The binder covered a patch of the target made of a loop near the start of the chain, a short strand and the side of a helix. The target was a DUF982 domain-containing protein from an unclassified Mesorhizobium, and the binder was a nanobody. All structures and outcomes here came from prediction, with no affinity ever measured.

Target sequence: MNEGWFAKPVSIAVGFTGEIRNVSSARQAMIILDHHWPDEGTAKYVEARHSCLDVLHGTKAADIAREAFAAAAREARILVE

Starting nanobody, numbered sequentially rather than by an antibody scheme: QVQLQESGGGVVGPGGSLRLACAFSGRTPSINYVAWFRQTPGEERDFVAAIELIDGSTSYGDFVEGRFTITRDNAKNTVNLQMNFLKPEDTADYYCAAIYLLSETDTTYYWGQGTQVTVSS

Structure prediction before any mutation:
């Protein structure tokens, strides 16, 4: 299984305290999307999840999933820039 | 703080071979992976290869197509990238990164300075 390492991490704020996580792979992003995501109903969430899955299966470049994950995080207002 | 130094870059003709080395030193507890990335001017870094330091498992970017091999020399604290059948599109700055897992979803990268690989046409 591919880890899907990003060349550049995506920093997000999670939980009540807004703890900063430096998400650096598609596998890590999947964990966040599955277990720590504030709004699972949006198109950008769905696109990010599909992109990360494609990376884990070896059919997509990690940077494409990184961009999708960052876009979803920005929409959800958890992206740390 | 871990320190990384790449070496082995240079100029080679198409179809040639190079062996890159990444020497790491300093405080190195909990480093989980060592990876190679590459970058061409004006683009983001691309994933090339990674090796997990404890179990030795490896992964490669799709463009590698079996041409590169990442290995670790535990005695020398180095990770090597053997690059065979080089093509002009492999021309890039190659960076070694030490990847430290702070948790299952939180990481820190430590980057080397890079070594240039040029495949002359």
């Amino acid at each position: 299984m591919n880890e899907g390492w990003f060349a550049k991490p995506v920093s997000i704020a999670v939980g009540f305290t807004g703890e900063i996580r430096n998400v650096s792979s598609a596998r890590q992003a999947m964990i966040i999307l599955d277990h720590h995501w504030p709004d699972e109903g949006t198109a950008k969430y769905v696109e990010a999840r599909h992109s990360c899955l494609d990376v884990l299966h070896g059919t997509k470049a990690a940077d494409i999933a990184r961009e999708a994950f960052a876009a979803a995080a920005r929409e959800a207002r958890i992206l740390v820039e | 703080q871990v320190q990384l130094q790449e070496s082995g870059g240079g100029v080679v003709g198409p179809g040639g071979s190079l062996r890159l080395a990444c020497a790491f030193s300093g405080r190195t507890p909990s480093i989980n992976y060592v990876a190679w990335f590459r970058q061409t001017p004006g683009e983001e870094r691309d994933f090339v290869a990674a090796i997990e330091l404890i179990d030795g498992s490896t992964s490669y970017g799709d463009f590698v197509e079996g041409r590169f091999t990442i290995t670790r020399d535990n005695a020398k604290n180095t990770v090597n990238l053997q690059m065979n059948f080089l093509k002009p599109e492999d021309t890039a700055d190659y960076y070694c990164a030490a990847i430290y897992l702070l948790s299952e979803t939180d990481t820190t990268y430590y980057w080397g300075q890079g070594t240039q690989v040029t495949v002359s046409s």

The starting nanobody gathered Tyr33, Phe37, Phe47 and Ile99 around Trp5 and its neighbours in the target's loop. Its third binding loop, CDR3, ran along the target's strand at Arg21 and Asn22 and reached the helix at Ile31 and Ile32. Each design was compared with the best so far, called the reference.

The first design carried Asp106Glu in CDR3, where the aspartate had rested against target Arg21 and hydrogen-bonded to the backbone of Asn22. Computed binding went down sharply. No reliable pose emerged. Since the charge was unchanged, the extra carbon may have carried the carboxylate beyond its backbone partner.

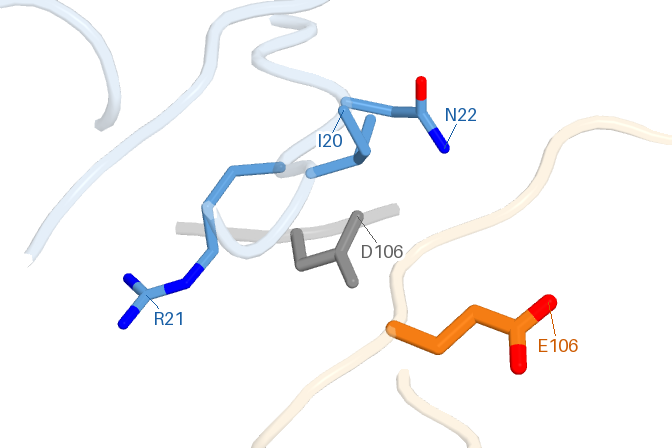
Asp106Glu overlaid on the earlier pose near target Arg21 and Asn22, with the old side chain gray, the new one orange and target residues blue. Only one of the repeated predictions is pictured each time, with dashes for its possible hydrogen bonds; some don't hold up in repeat predictions, and the text doesn't count them.

Leu101Phe + Tyr109Ile changed two CDR3 residues. The leucine had only grazed target Trp5 and Gln28, while the tyrosine had packed against Trp5 and Ser24 and hydrogen-bonded to the backbone of Phe6 and Ser24. The modelled interface deteriorated. Phe101 settled against Trp5, but Ile109 made little contact and binder Phe37 lost target Phe6. Those losses may have outweighed the gain, though neither edit was tested alone.

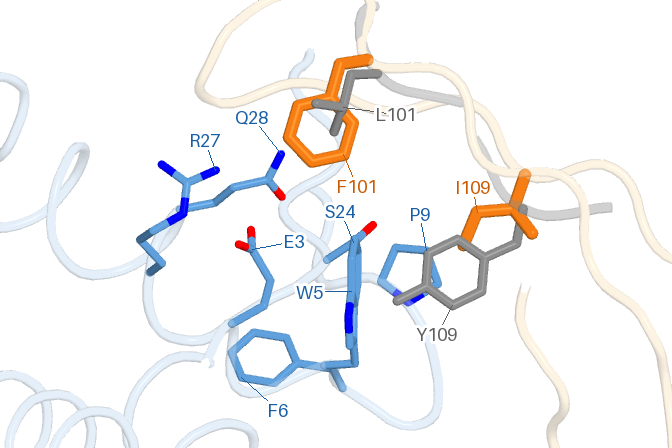
Leu101Phe + Tyr109Ile beside target Trp5, Phe6, Ser24 and Gln28.

In Ile99Phe + Thr107Asn, the CDR3 isoleucine had touched target Trp5, and the threonine had hydrogen-bonded to Asn22 and Ser24, including a backbone pairing with Asn22. The pair was predicted to impair binding severely. The nanobody had no dependable placement, and either larger side chain could have crowded the interface.

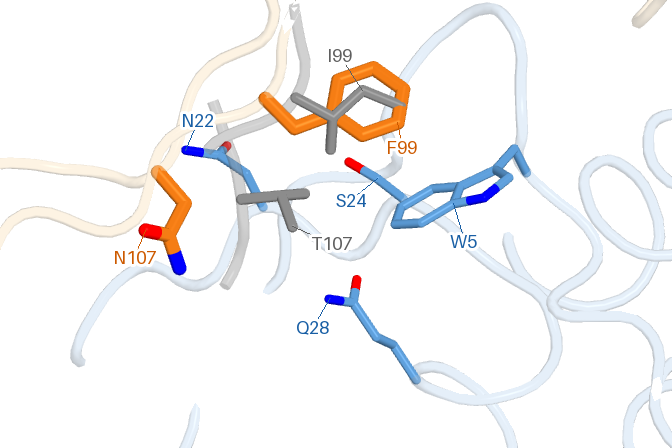
Ile99Phe + Thr107Asn overlaid on the earlier pose near target Trp5, Asn22 and Ser24.

Thr105Glu + Tyr109Trp replaced the tyrosine beside target Trp5, along with a CDR3 threonine that had hydrogen-bonded to Arg21 and packed on Ile31 and Ile32. Predicted binding was greatly reduced. With no trustworthy pose, both the charge near the isoleucines and the bulkier ring remained possible causes.

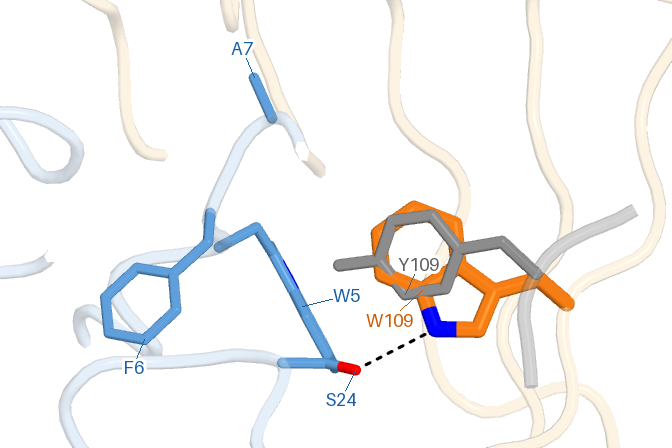
Tyr109Trp beside target Trp5, Phe6, Ala7 and Ser24.

Thr107Ala + Tyr109Leu removed two hydroxyl-bearing side chains, which had hydrogen-bonded around target Asn22, Ser24 and Phe6. The modelled interface improved, and this design became the reference. Ala107 held Asn22 and Ser24 through its backbone, while Leu109 touched the target only lightly. Binder Phe37 gained target Trp5, and binder Trp111 gained Ala7. Smaller side chains may have let the framework settle closer, but the credit belonged to the pair.

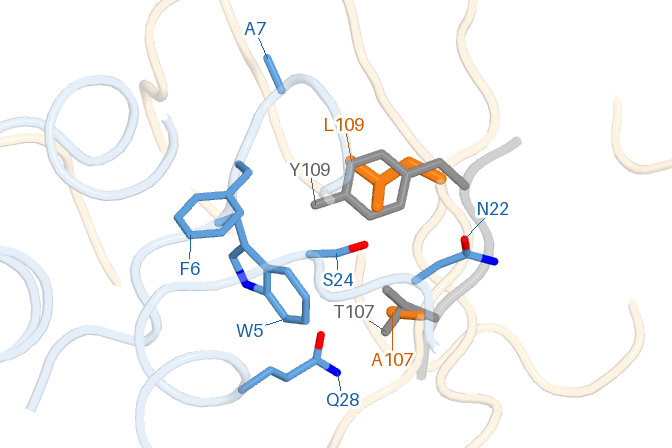
Thr107Ala + Tyr109Leu beside target Trp5, Phe6, Asn22 and Ser24.

Asp106Ser shortened the residue that now lay against target Arg21 and Asn22 and bonded to the latter's backbone. The edit was predicted to boost binding and was carried forward. Serine kept that bond and added one from its own backbone to target Gln28, while binder Ser59 reached Asn2. Together with the glutamate result, this suggested that compactness mattered more here than negative charge, even beside an arginine.

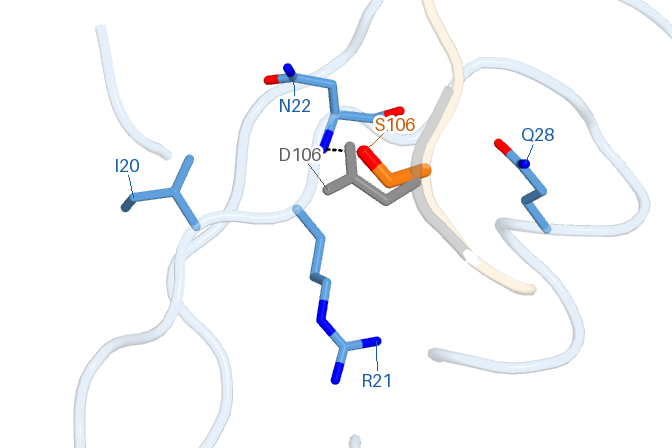
Asp106Ser beside target Arg21, Asn22 and Gln28.

Ser59His + Thr105Asn altered the CDR2 serine touching target Asn2 and the threonine spanning Arg21, Ile31 and Ile32. Computed binding went down steeply. Asn105 retained those partners, but His59 found no stable contact, and binder Glu44 came close to target Asp63. Repulsion between these acids may have contributed, although the two edits could not be separated.

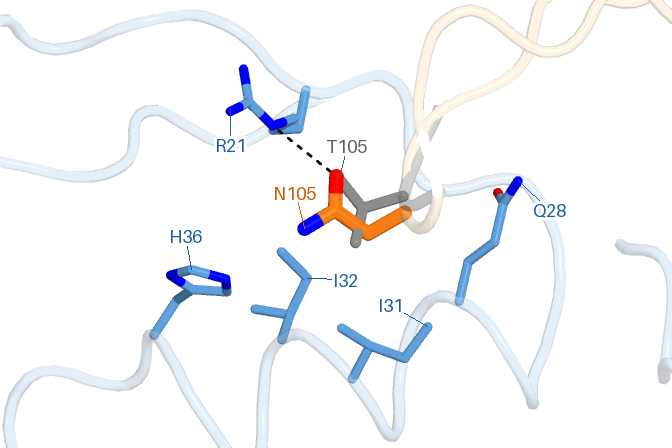
Thr105Asn beside target Arg21, Gln28, Ile31 and Ile32.

Ser59Phe changed only the serine next to target Asn2. The modelled interface deteriorated badly. The ring had no lasting partner, binder Phe37 lost target Trp5, and binder Glu44 again met target Asp63. Bulk at this edge probably shifted the whole nanobody.

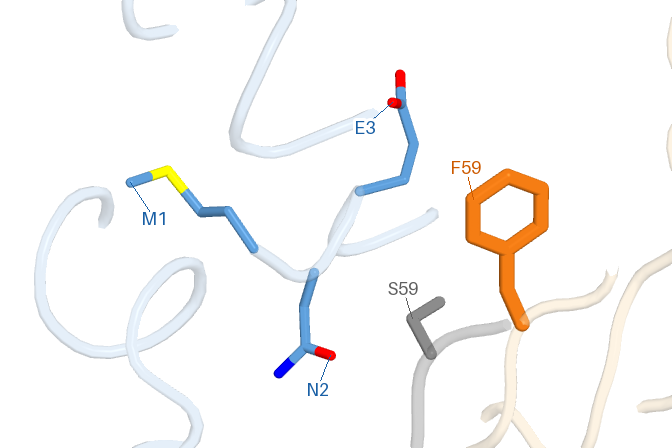
Ser59Phe beside target Met1, Asn2 and Glu3.

Tyr33Trp enlarged a CDR1 aromatic that had packed on target Trp5. Predicted binding was improved, making this the new reference. The tryptophan covered Glu3 as well as Trp5. Binder Ser59 now hydrogen-bonded to target Asn2 and the Glu3 backbone, and the backbone of binder Tyr60 bonded to Asn2. The broader ring seemed to steady the start of the target chain against CDR2.

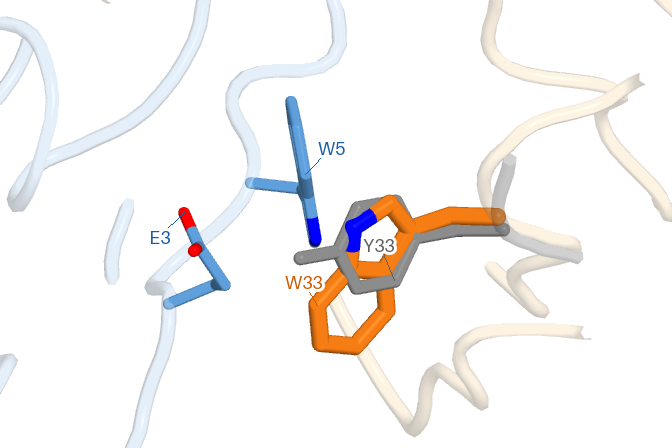
Tyr33Trp beside target Glu3 and Trp5.

Leu109Glu placed an acid where leucine had brushed target Phe6, Ala7 and Ser24. It was predicted to diminish binding drastically. No convincing pose remained. Light as the leucine's contacts were, these largely nonpolar surroundings probably could not compensate a charge for losing its water.

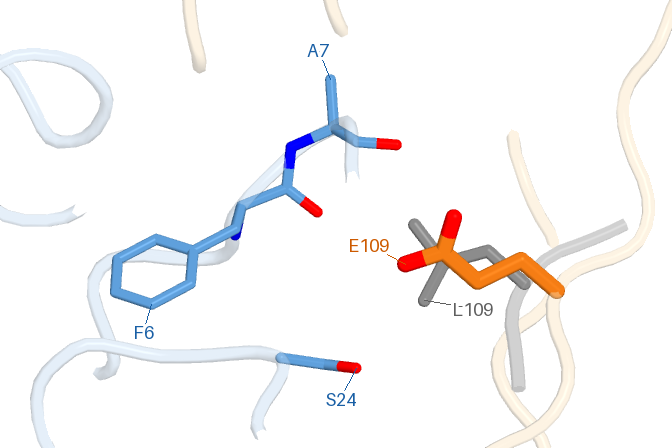
Leu109Glu overlaid on the earlier pose near target Phe6, Ala7 and Ser24.

Ile99Tyr exchanged the isoleucine against target Trp5 for an aromatic. Predicted binding was heavily reduced. The pose became uncertain, as it had in the design containing Phe99, suggesting that the space beside Trp5 could not take a ring at this position.

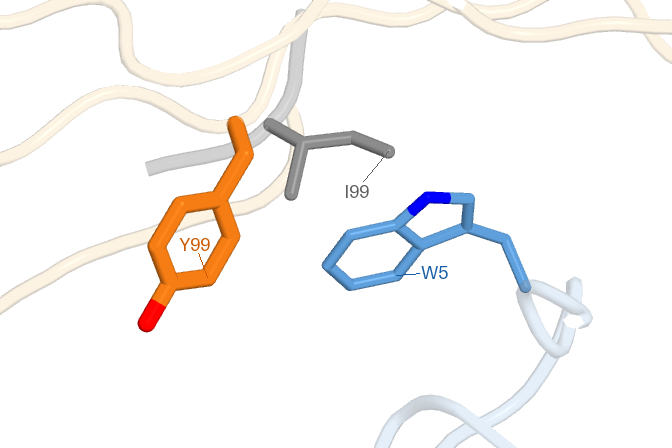
Ile99Tyr overlaid on the earlier pose near target Trp5.

Ser59Phe was then tried with Trp33 present, where the serine had been hydrogen-bonding to target Asn2 and Glu3. Computed binding went down. The phenylalanine packed on Met1 and Asn2, but binder Tyr60 lost its bond to Asn2, and binder Asp62 left target Thr59 and Lys60. Nonpolar contact apparently did not replace the polar network.

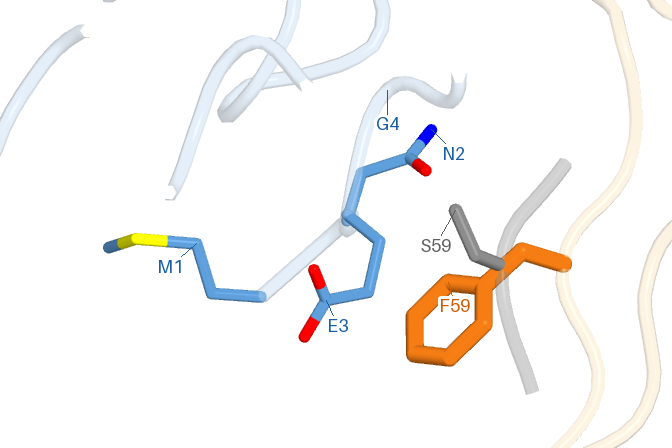
Ser59Phe beside target Met1, Asn2, Glu3 and Gly4.

Thr105Glu, this time alone, replaced the threonine that bonded to target Arg21 and rested on Ile31 and Ile32. The edit was predicted to impair binding. Glutamate formed a salt bridge with Arg21 and a hydrogen bond to His36, although binder Glu104 lost target Ile31. The new bonds may not have repaid the cost of holding a charge against two isoleucines.

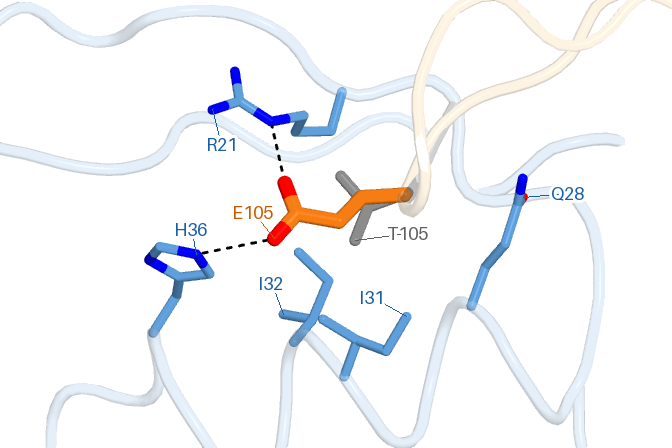
Thr105Glu beside target Arg21, Ile31, Ile32 and His36.

Ser106Asp restored the original residue where serine had touched target Arg21 and Asn22. The modelled interface deteriorated. Aspartate kept the bond to the Asn22 backbone but no longer packed against that residue, consistent with a snugger fit for serine.

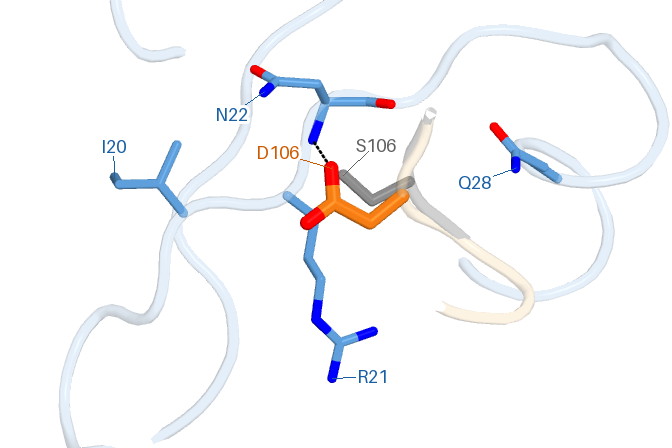
Ser106Asp beside target Arg21, Asn22 and Gln28.

Ala50Pro + Ser59Lys changed a CDR2 alanine at the fringe of target Trp5 and the serine bonded to Asn2 and Glu3. Predicted binding was reduced. Pro50 remained peripheral, Lys59 had no consistent partner, and binder Tyr60 lost target Asn2. This resembled the other replacements of Ser59, though the proline could also have mattered.

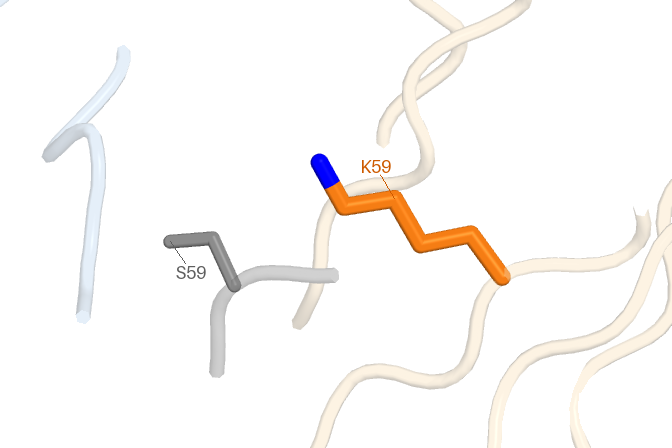
Ser59Lys, with the earlier binder overlaid on the new pose and no target residue near enough to draw.

Leu102Phe + Thr105Ile replaced a CDR3 leucine that skimmed target Asn22 and the threonine bonded to Arg21. Computed binding went down a long way. Phe102 made no persistent contact, while Ile105 packed on Arg21, Ile31 and Ile32 without the hydrogen bond. Binder Ser59 and Asp62 also lost packing. The missing hydroxyl was a plausible cause, but was not isolated.

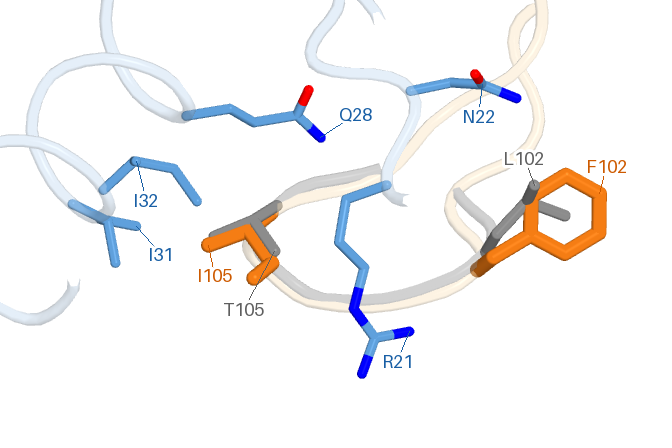
Leu102Phe + Thr105Ile beside target Arg21, Asn22, Ile31 and Ile32.

Thr58Lys + Ser103Tyr changed a CDR2 threonine with no regular target partner and a CDR3 serine that had just reached Arg21 and Gln28. The pair was predicted to diminish binding greatly. Tyr103 bonded to target Glu19 and packed on Arg21, Lys58 stayed unengaged, and binder Leu101 and Asp62 lost target Trp5 and Thr59, respectively. These contacts did not readily explain so large a drop.

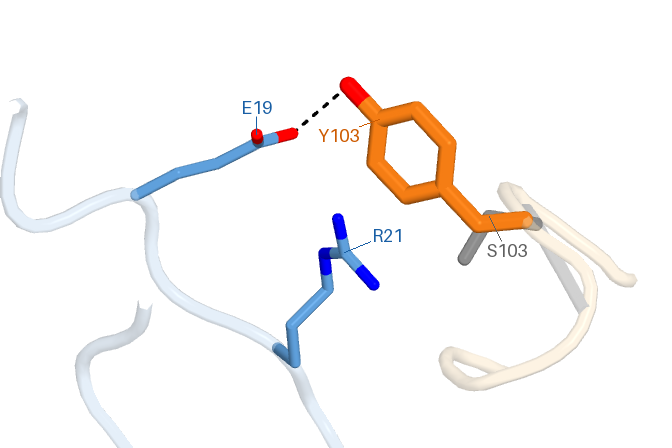
Ser103Tyr beside target Glu19 and Arg21.

The best design overall combined Tyr33Trp + Asp106Ser + Thr107Ala + Tyr109Leu. Its predicted binding was far better than the starting nanobody's, and its interface was modelled with confidence.

Final sequence: QVQLQESGGGVVGPGGSLRLACAFSGRTPSINWVAWFRQTPGEERDFVAAIELIDGSTSYGDFVEGRFTITRDNAKNTVNLQMNFLKPEDTADYYCAAIYLLSETSATLYWGQGTQVTVSS

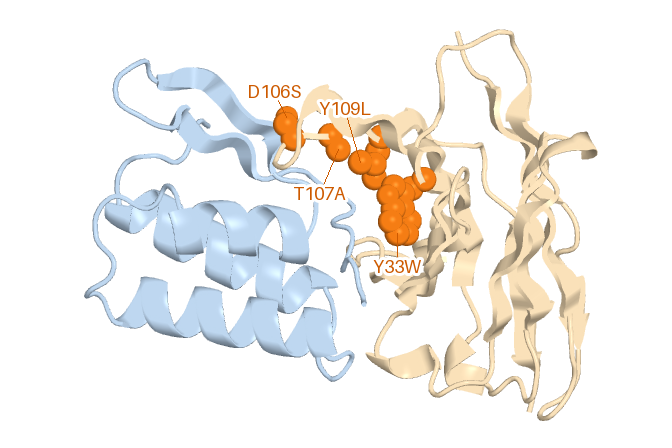
The final complex, with the target pale blue, the binder pale orange and side chains differing from the start as orange spheres.

For this target, the predictions favored a hydrophobic cradle around Trp5, built from binder Trp33, Phe37, Phe47, Leu101 and a compact Ile99. Along the target's strand they favored small residues, with Ser106 and Ala107 bonding to Asn22, the alanine having arrived together with nonpolar Leu109. Binder Thr105 suited the junction of target Arg21, Ile31 and Ile32 by offering both a hydroxyl and a methyl group, and small, polar Ser59 suited target Asn2 and Glu3. The predictions disfavored rings at binder position 99, bulk at 59, and acids at 105, 106 and 109, even where an acid could form a salt bridge.